# Reading a nanobody interface on an AcrR family regulator

One glutamate stood out on the helical face of the target, an AcrR family transcriptional regulator from Actinomycetes: the starting nanobody held it with both a tyrosine and an arginine. All structures and outcomes here were predicted by computation, and none was checked by experiment.

Target sequence: MTETRGKPSARRADLVRIAAELFAERGYRATTVRHIGDAAGVLSGSLYHHFDSKETILDELLSSYLDELLTTYREIAGAEPVTALRGLVTEAFRSLGEHRAAITVLQNERTYLRSLPRFGYLTKADDEVRRIWTTVLRDGIEAGAFRADLDPAITYRFLRDSVWVAVRWFRQDGRLSPEELAEQYLKMILDGITA

Starting nanobody: EVQLVESGGGVVQPGGSLRLSCAASGFTFSWYRMSWVRQAPGKGPEWVSSIGALFGRTLYADSVKGRFTISRDNSKNTLYLQMNSLRPEDTALYYCARDRGSIFGFRYDVSSQGTLVTVSS

Backbone model:
Amino acid sequence: MTETRGKPSARRADLVRIAAELFAERGYRATTVRHIGDAAGVLSGSLYHHFDSKETILDELLSSYLDELLTTYREIAGAEPVTALRGLVTEAFRSLGEHRAAITVLQNERTYLRSLPRFGYLTKADDEVRRIWTTVLRDGIEAGAFRADLDPAITYRFLRDSVWVAVRWFRQDGRLSPEELAEQYLKMILDGITA
Amino acid sequence: EVQLVESGGGVVQPGGSLRLSCAASGFTFSWYRMSWVRQAPGKGPEWVSSIGALFGRTLYADSVKGRFTISRDNSKNTLYLQMNSLRPEDTALYYCARDRGSIFGFRYDVSSQGTLVTVSS
């Protein structure tokens, strides 16, 4: 009778974590299965037991991160518009600390990945994130909480680009926590957008 | 309030099939990643499969890959697990869960009570 049990979910998750750090540090396309095996202390063949390709590893990393992000954003966006905007910004900065590797890969590789059929969900995720933010902005304008002369789409593009690029320079062990950085950012934009 | 109610468990011979269902209520089902978890007698919980909220991305434990299929019907607020080629080691209490975790860890904030699946000759 075979005694083998399925491997713990923690082992698979550890392999994804190691691969994610390599993708962020070396670049997705420059990282090989052998690099991942070496970093994990296993032979490449052992990795293929868990994953049929590095593309599968990346797909699991990104789809899981985006599902988590969107679930959290949807819950936050149900609040009053100013509270929702503060929540969205704070969560975006918190994610830079907790999901640095995934966000770094997306910042560096998005155009390449969007050209691949397996990552078509990146476009869907981008669209849903945009819808959530622009709805919060639009609702705040209609409620008189945000300036009536703002364009929600343009405002979102500025917010998106300024928040997410921070993954390139934010360090979790630096002078400011993600929450403190979010508060600095919110000071800057709320006087500019609050009616 | 938030509830998950599963059904479809039973006794089946090795090599047989079962389909589990999990009915969700009290929350917006389509917003959440959902998971199936099993607990064999005398063992801890073992993650079986997950399905993503927006994109329907499916994930499987190595022990069930190729034999089990997770799916969801958002119009019916129902999660499914099709279990084929069942083996005695698949014998466990199966429950569904709303999953708030990441691929690096699981965090089930709501779970069903479970339905017993017994695979024996």

Each candidate was made from the best design so far, initially this nanobody, and its mutations were kept only if it ranked higher.

## Contacts along the target helices

The first candidate was p.Arg33Tyr/p.Gly52Pro/p.Phe55Leu. Binder Arg33 had hydrogen-bonded to target Ser64, Gly52 had grazed target Asp67, and Phe55 had rested against target Leu70, Tyr121, Lys124 and Ala125. Weaker binding was computed. No reliable bound structure emerged, and no single mutation could be blamed.

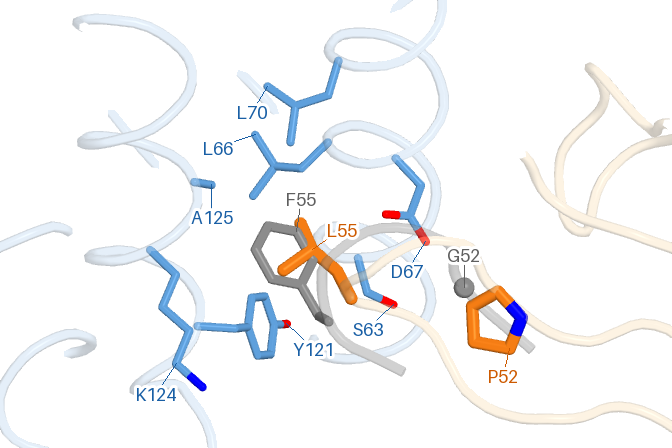
Binder p.Gly52Pro/p.Phe55Leu near target Asp67, Leu70 and Tyr121, with old side chains gray, new ones orange and target residues blue. In every panel, a dashed line is a polar contact in that particular model; only those that persist from model to model count as bonds in the text.

In p.Arg100Lys/p.Ser102His, the arginine had formed a salt bridge with target Glu75, while the serine had brushed target Ser64 and Glu68. Affinity was estimated to be lower than that of the best design so far. Lysine kept the charge, so its shorter reach or histidine's bulk may have mattered.

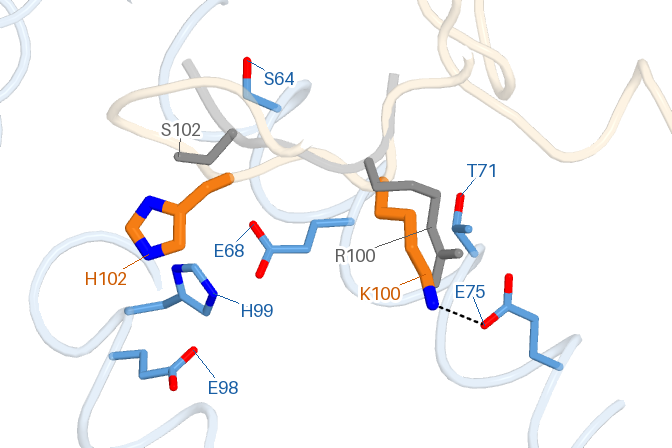
Binder p.Arg100Lys/p.Ser102His near target Ser64, Glu68 and Glu75.

The mutation p.Tyr32His replaced a ring that lay against target Thr71 and Glu75 and hydrogen-bonded to the latter. The complex was predicted to form less readily. Histidine was probably too short to stand in for tyrosine's hydroxyl.

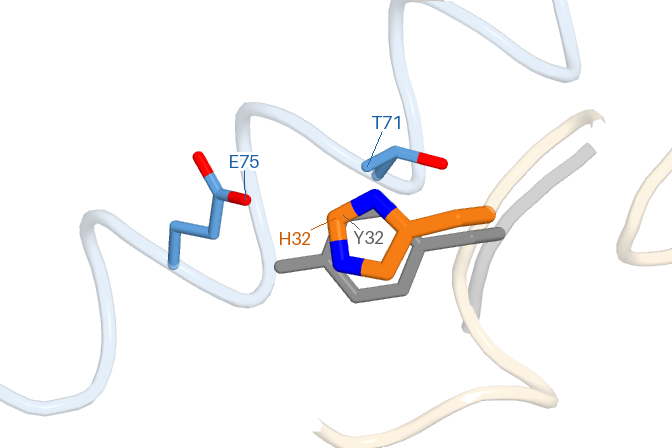
Binder p.Tyr32His beside target Thr71 and Glu75.

Next, p.Ser30Asn/p.Tyr32Ile/p.Ile103Leu changed that tyrosine, a serine skimming target Arg74, and an isoleucine that touched target Val16 and Ser64, its backbone hydrogen-bonded to Ser64. Computed binding weakened. Losing the aromatic ring or shifting the branch point at binder position 103 could have contributed.

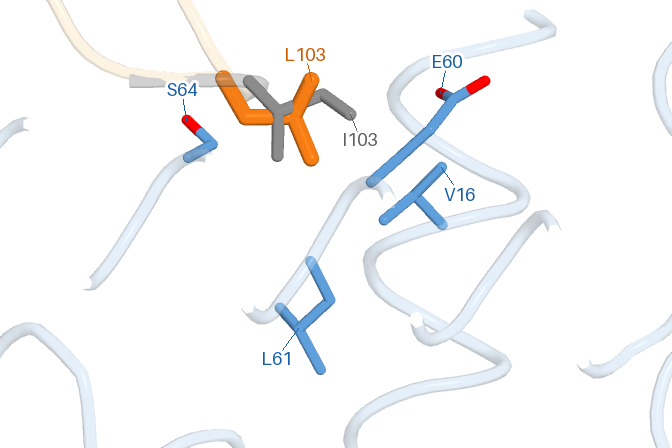
Binder p.Ile103Leu near target Val16, Leu61 and Ser64.

With p.Arg100Asn, only the arginine paired with target Glu75 changed. Estimated affinity fell. A short, neutral amide could not supply a salt bridge, which suggested that this charge pair mattered.

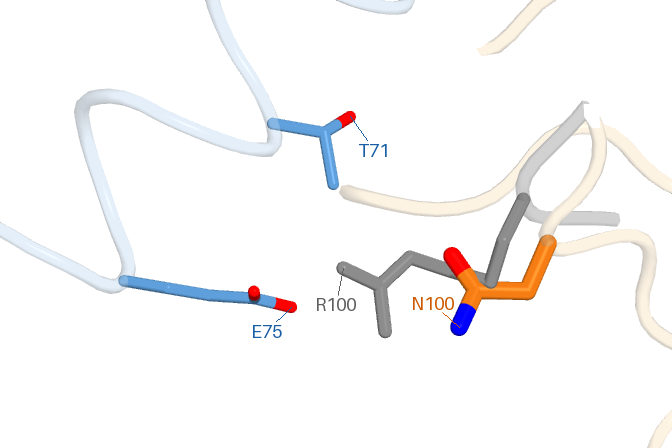
Binder p.Arg100Asn beside target Thr71 and Glu75.

The pair p.Tyr32Arg/p.Ile103Met revisited the tyrosine on target Thr71 and Glu75 and the isoleucine on target Val16 and Ser64. The modelled complex formed less readily. Although arginine complemented glutamate in charge, two flexible chains may have fitted less snugly than the originals.

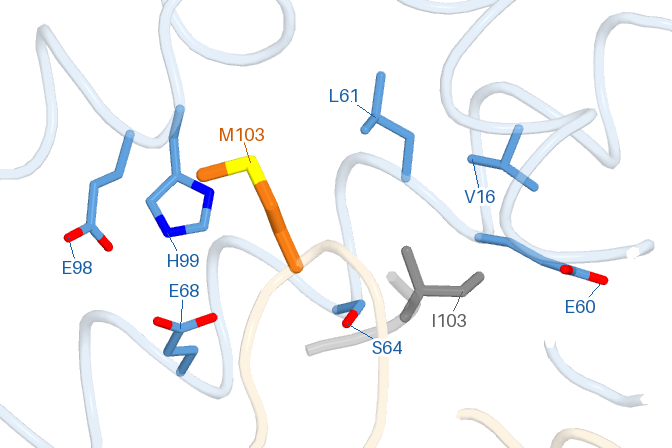
Binder p.Ile103Met, overlaid on the earlier pose, near target Val16 and Ser64.

## The hydrophobic patches and their polar rims

The mutation p.Phe55Gly removed the ring lying against target Leu70, Tyr121, Lys124 and Ala125. The calculation gave weaker binding, probably because glycine left that largely nonpolar surface uncovered.

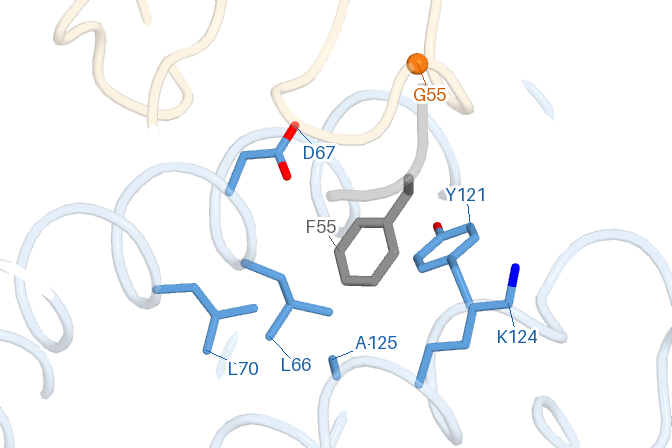
Binder p.Phe55Gly, overlaid on the earlier pose, near target Leu70, Tyr121 and Ala125.

In p.Ile103Asn, an amide replaced the hydrocarbon beside target Val16 and Ser64. Affinity was estimated below that of the best design so far. This single change suggested that the patch preferred a nonpolar partner.

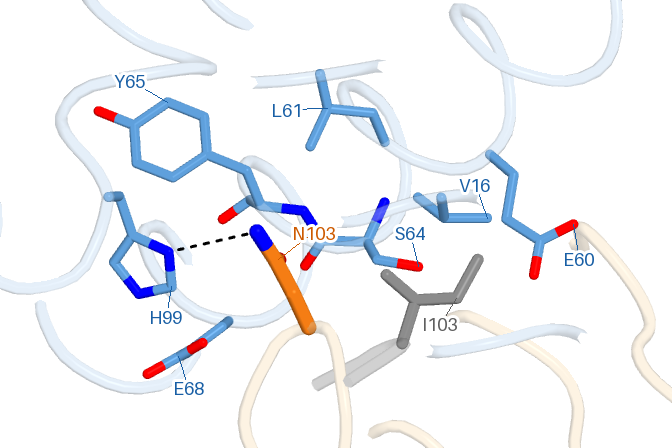
Binder p.Ile103Asn near target Val16, Leu61 and Ser64.

Before p.Ala53Gly/p.Arg57Lys, the alanine's backbone had hydrogen-bonded to target Asp67, and the arginine had paired with target Asp59 while touching Ser63. The complex was expected to form less readily. Glycine might have loosened the loop, though its effect could not be separated from lysine's.

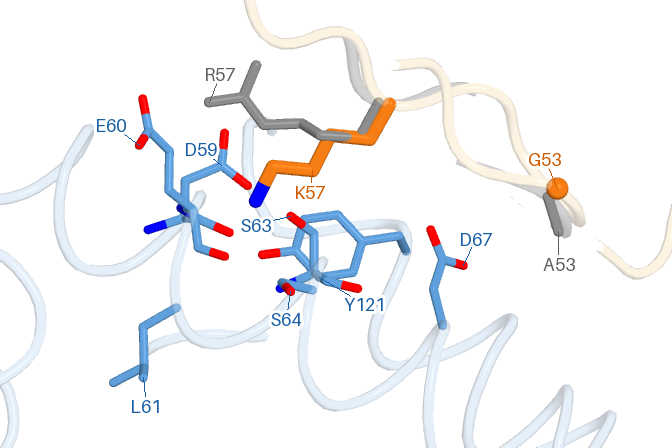
Binder p.Ala53Gly/p.Arg57Lys, overlaid on the earlier pose, near target Asp59, Ser63 and Asp67.

The candidate p.Arg33Pro/p.Ala53Pro/p.Ile103Thr altered residues that hydrogen-bonded to target Ser64 and Asp67 and covered target Val16. Binding was computed to be weaker. Proline, with its constrained backbone and missing amide hydrogen, was a plausible cause, as was threonine's polarity.

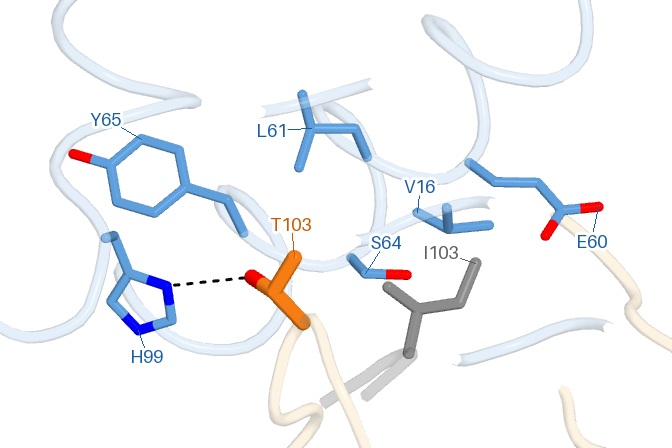
Binder p.Ile103Thr near target Val16, Leu61 and Ser64.

In p.Leu54Lys/p.Ile103Val/p.Phe104Trp, the leucine had touched target Glu128, the isoleucine target Val16 and Ser64, and the phenylalanine target Val16, Arg17 and Leu61. Estimated affinity dropped. Resizing two adjacent hydrophobic residues may have spoiled their fit, whatever the lysine offered.

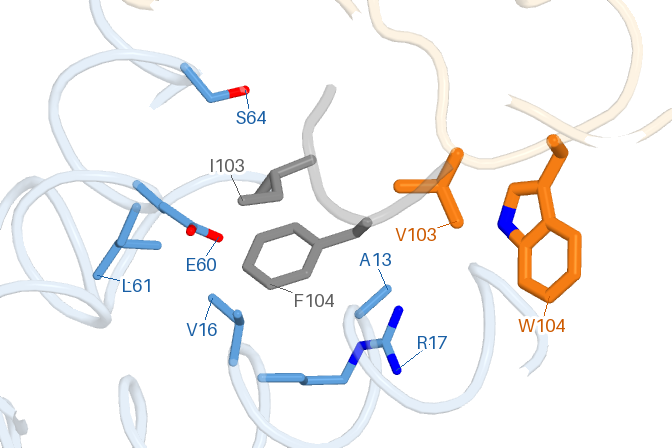
Binder p.Ile103Val/p.Phe104Trp, overlaid on the earlier pose, near target Val16, Arg17 and Leu61.

Then p.Phe55Gly/p.Phe104Tyr/p.Arg107Tyr changed the rings on the target's Leu70 and Val16 patches, plus an arginine with no lasting partner. The complex was predicted to assemble less readily. Since p.Phe55Gly had been unfavorable alone, the other two mutations could not be judged.

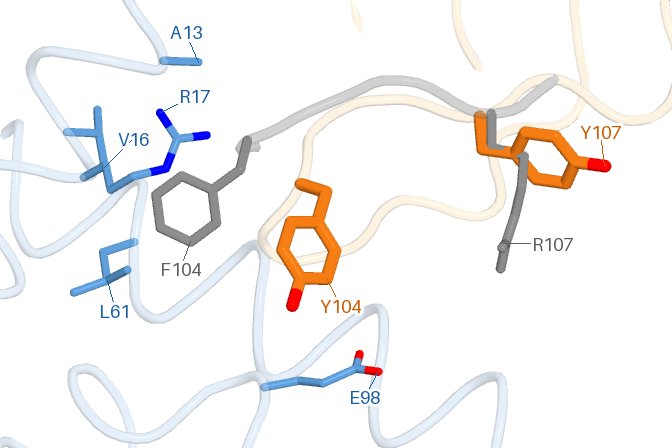
Binder p.Phe104Tyr/p.Arg107Tyr, overlaid on the earlier pose, near target Val16, Arg17 and Leu61.

## The long binder loop and the target's amino terminus

The mutation p.Gly101Asp added a carboxylate where glycine had only just reached target Glu68. Weaker binding was computed. Repulsion between the acids seemed likely, although the loop might also have needed glycine's flexibility.

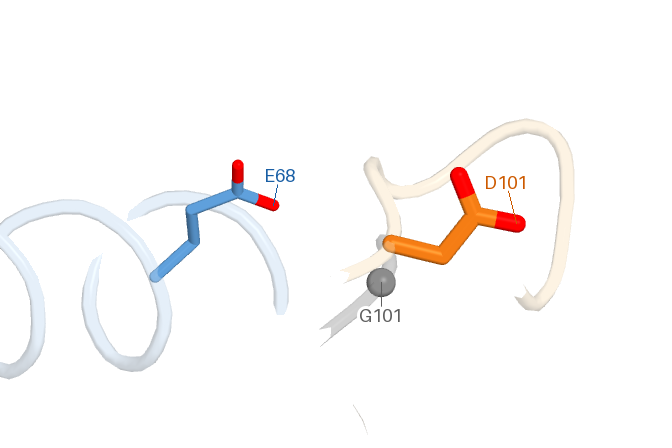
Binder p.Gly101Asp beside target Glu68.

With p.Phe106Leu, a ring in glancing contact with target Ser9 became aliphatic. Affinity was estimated to be lower, which so faint a contact did not explain. Like every preceding candidate, this one lacked a dependable bound structure, so its new contacts were unknown. The starting nanobody remained the best design so far.

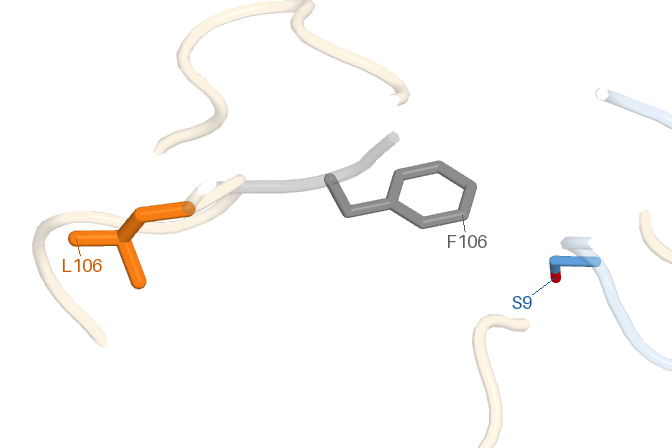
Binder p.Phe106Leu, overlaid on the earlier pose, beside target Ser9.

Next, p.Gly105Tyr placed a ring at a position with no consistent target contact. The complex was predicted to form more readily, and the mutation was carried forward. The tyrosine lightly brushed target Gly6, Lys7, Pro8 and Glu68, while binder Leu54 lost its packing against target Glu128. Such slight contacts hardly explained the gain; perhaps the ring helped settle the loop beside the target's amino-terminal segment.

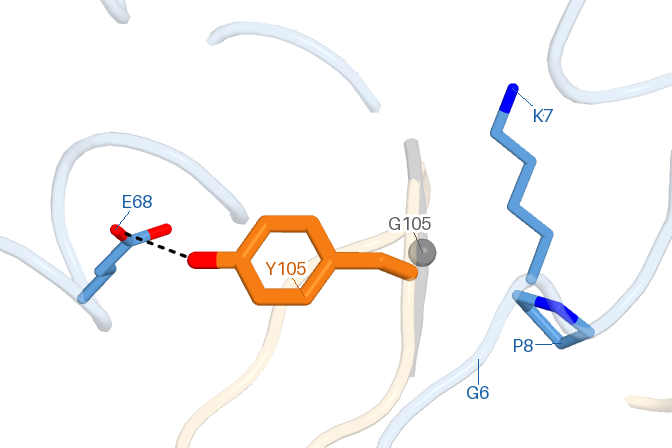
Binder p.Gly105Tyr near target Gly6, Lys7, Pro8 and Glu68.

On that background came p.Leu54Phe/p.Arg107Tyr/p.Tyr108Phe. The leucine's backbone had hydrogen-bonded to target Asp67. The arginine had formed a salt bridge with target Glu3 but also lain against the like-charged target Arg5, and the tyrosine had touched target Thr4, sharing a backbone-to-backbone hydrogen bond. Far tighter binding was computed, and all three mutations were kept.

Binder Phe54 retained its backbone bond and pressed against target Asp67 and Leu70. Binder Tyr107 hydrogen-bonded to target Glu3 and still touched Arg5, while binder Phe108 preserved the contacts with target Thr4. Binder Phe55 gained contacts with target Ser63, Asp67 and Leu70, whereas binder Arg57 and Leu59 released target Arg118 and Glu60, respectively. Fuller packing and relief of charge repulsion could both have helped, but neither was tested alone.

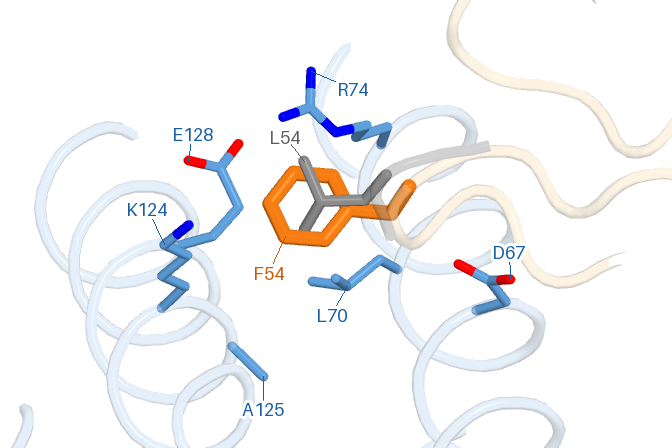
Binder p.Leu54Phe near target Asp67, Leu70, Lys124 and Glu128.

## Across the binding face

In p.Trp31Leu/p.Ile103Gln/p.Phe106Gln, the tryptophan had leaned on target Arg74, its backbone bonded to target Thr71. The isoleucine had met target Val16, Glu60 and Ser64, and the phenylalanine by then lay along target Thr4 through Pro8, bonded backbone to backbone with Gly6. Affinity was estimated to be far below that of the best design so far, and the candidate was set aside. No trustworthy pose emerged; disturbing nonpolar packing at three sites was the likely cost.

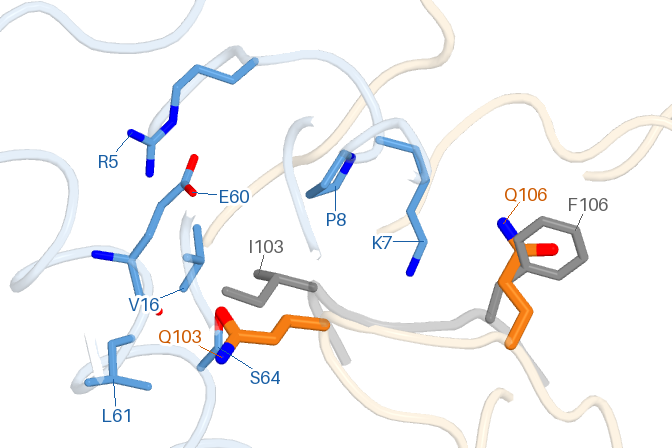
Binder p.Ile103Gln/p.Phe106Gln near target Lys7, Pro8, Val16 and Ser64.

The pair p.Gly52Tyr/p.Arg57Lys changed a glycine grazing target Asp67 and an arginine that paired with target Asp59 and rested on target Tyr121. The complex was predicted to form more readily, and both mutations were kept.

Binder Tyr52 covered target Ser63, Ser64 and Asp67, while binder Lys57 preserved the salt bridge and touched target Glu60. Binder Arg33 gained a salt bridge to target Asp67 and a hydrogen bond to the backbone of target Ser64, and binder Phe54 reached target Lys124. Binder Phe55 gave up its bond to target Asp67 and its contact with Leu70, and binder Phe106 left target Arg5. The tyrosine plausibly filled a gap, though it was never tested alone. Lysine had also appeared in an unfavorable pair, so its own effect remained unclear.

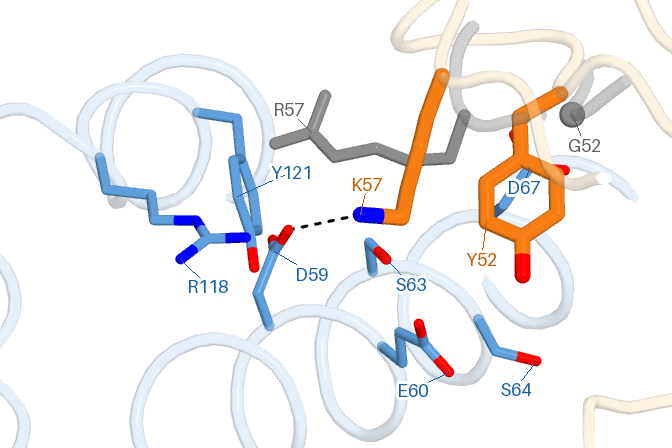
Binder p.Gly52Tyr/p.Arg57Lys near target Asp59, Glu60, Ser63, Ser64 and Asp67.

## The whole interface

The best design overall carried p.Gly52Tyr/p.Leu54Phe/p.Arg57Lys/p.Gly105Tyr/p.Arg107Tyr/p.Tyr108Phe and was predicted to bind far better than the start.

Its sequence: EVQLVESGGGVVQPGGSLRLSCAASGFTFSWYRMSWVRQAPGKGPEWVSSIYAFFGKTLYADSVKGRFTISRDNSKNTLYLQMNSLRPEDTALYYCARDRGSIFYFYFDVSSQGTLVTVSS

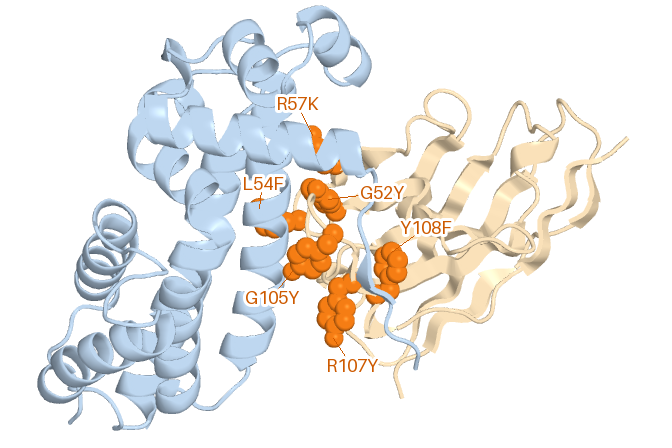
The whole final complex, with the target pale blue, the binder pale orange and side chains differing from the start as orange spheres.

The predictions favored a binder that laid aromatic rings along the target helices, at binder positions 31, 52, 54 and 55, and covered the target's Val16 patch with Ile103 and Phe104. They favored matched partners for the target's acids: binder Tyr32 and Arg100 for target Glu75, binder Arg33 for target Asp67, and a positive side chain at binder position 57 for target Asp59. Along the target's amino terminus, the preferred design offered aromatic residues at 105 through 108, supported by backbone hydrogen bonds.

Single mutations argued against histidine at binder position 32, glycine at 55, asparagine at 100 or 103, aspartate at 101 and leucine at 106. Prolines at 33, 52 and 53 were disfavored more tentatively, having been modelled only alongside other changes.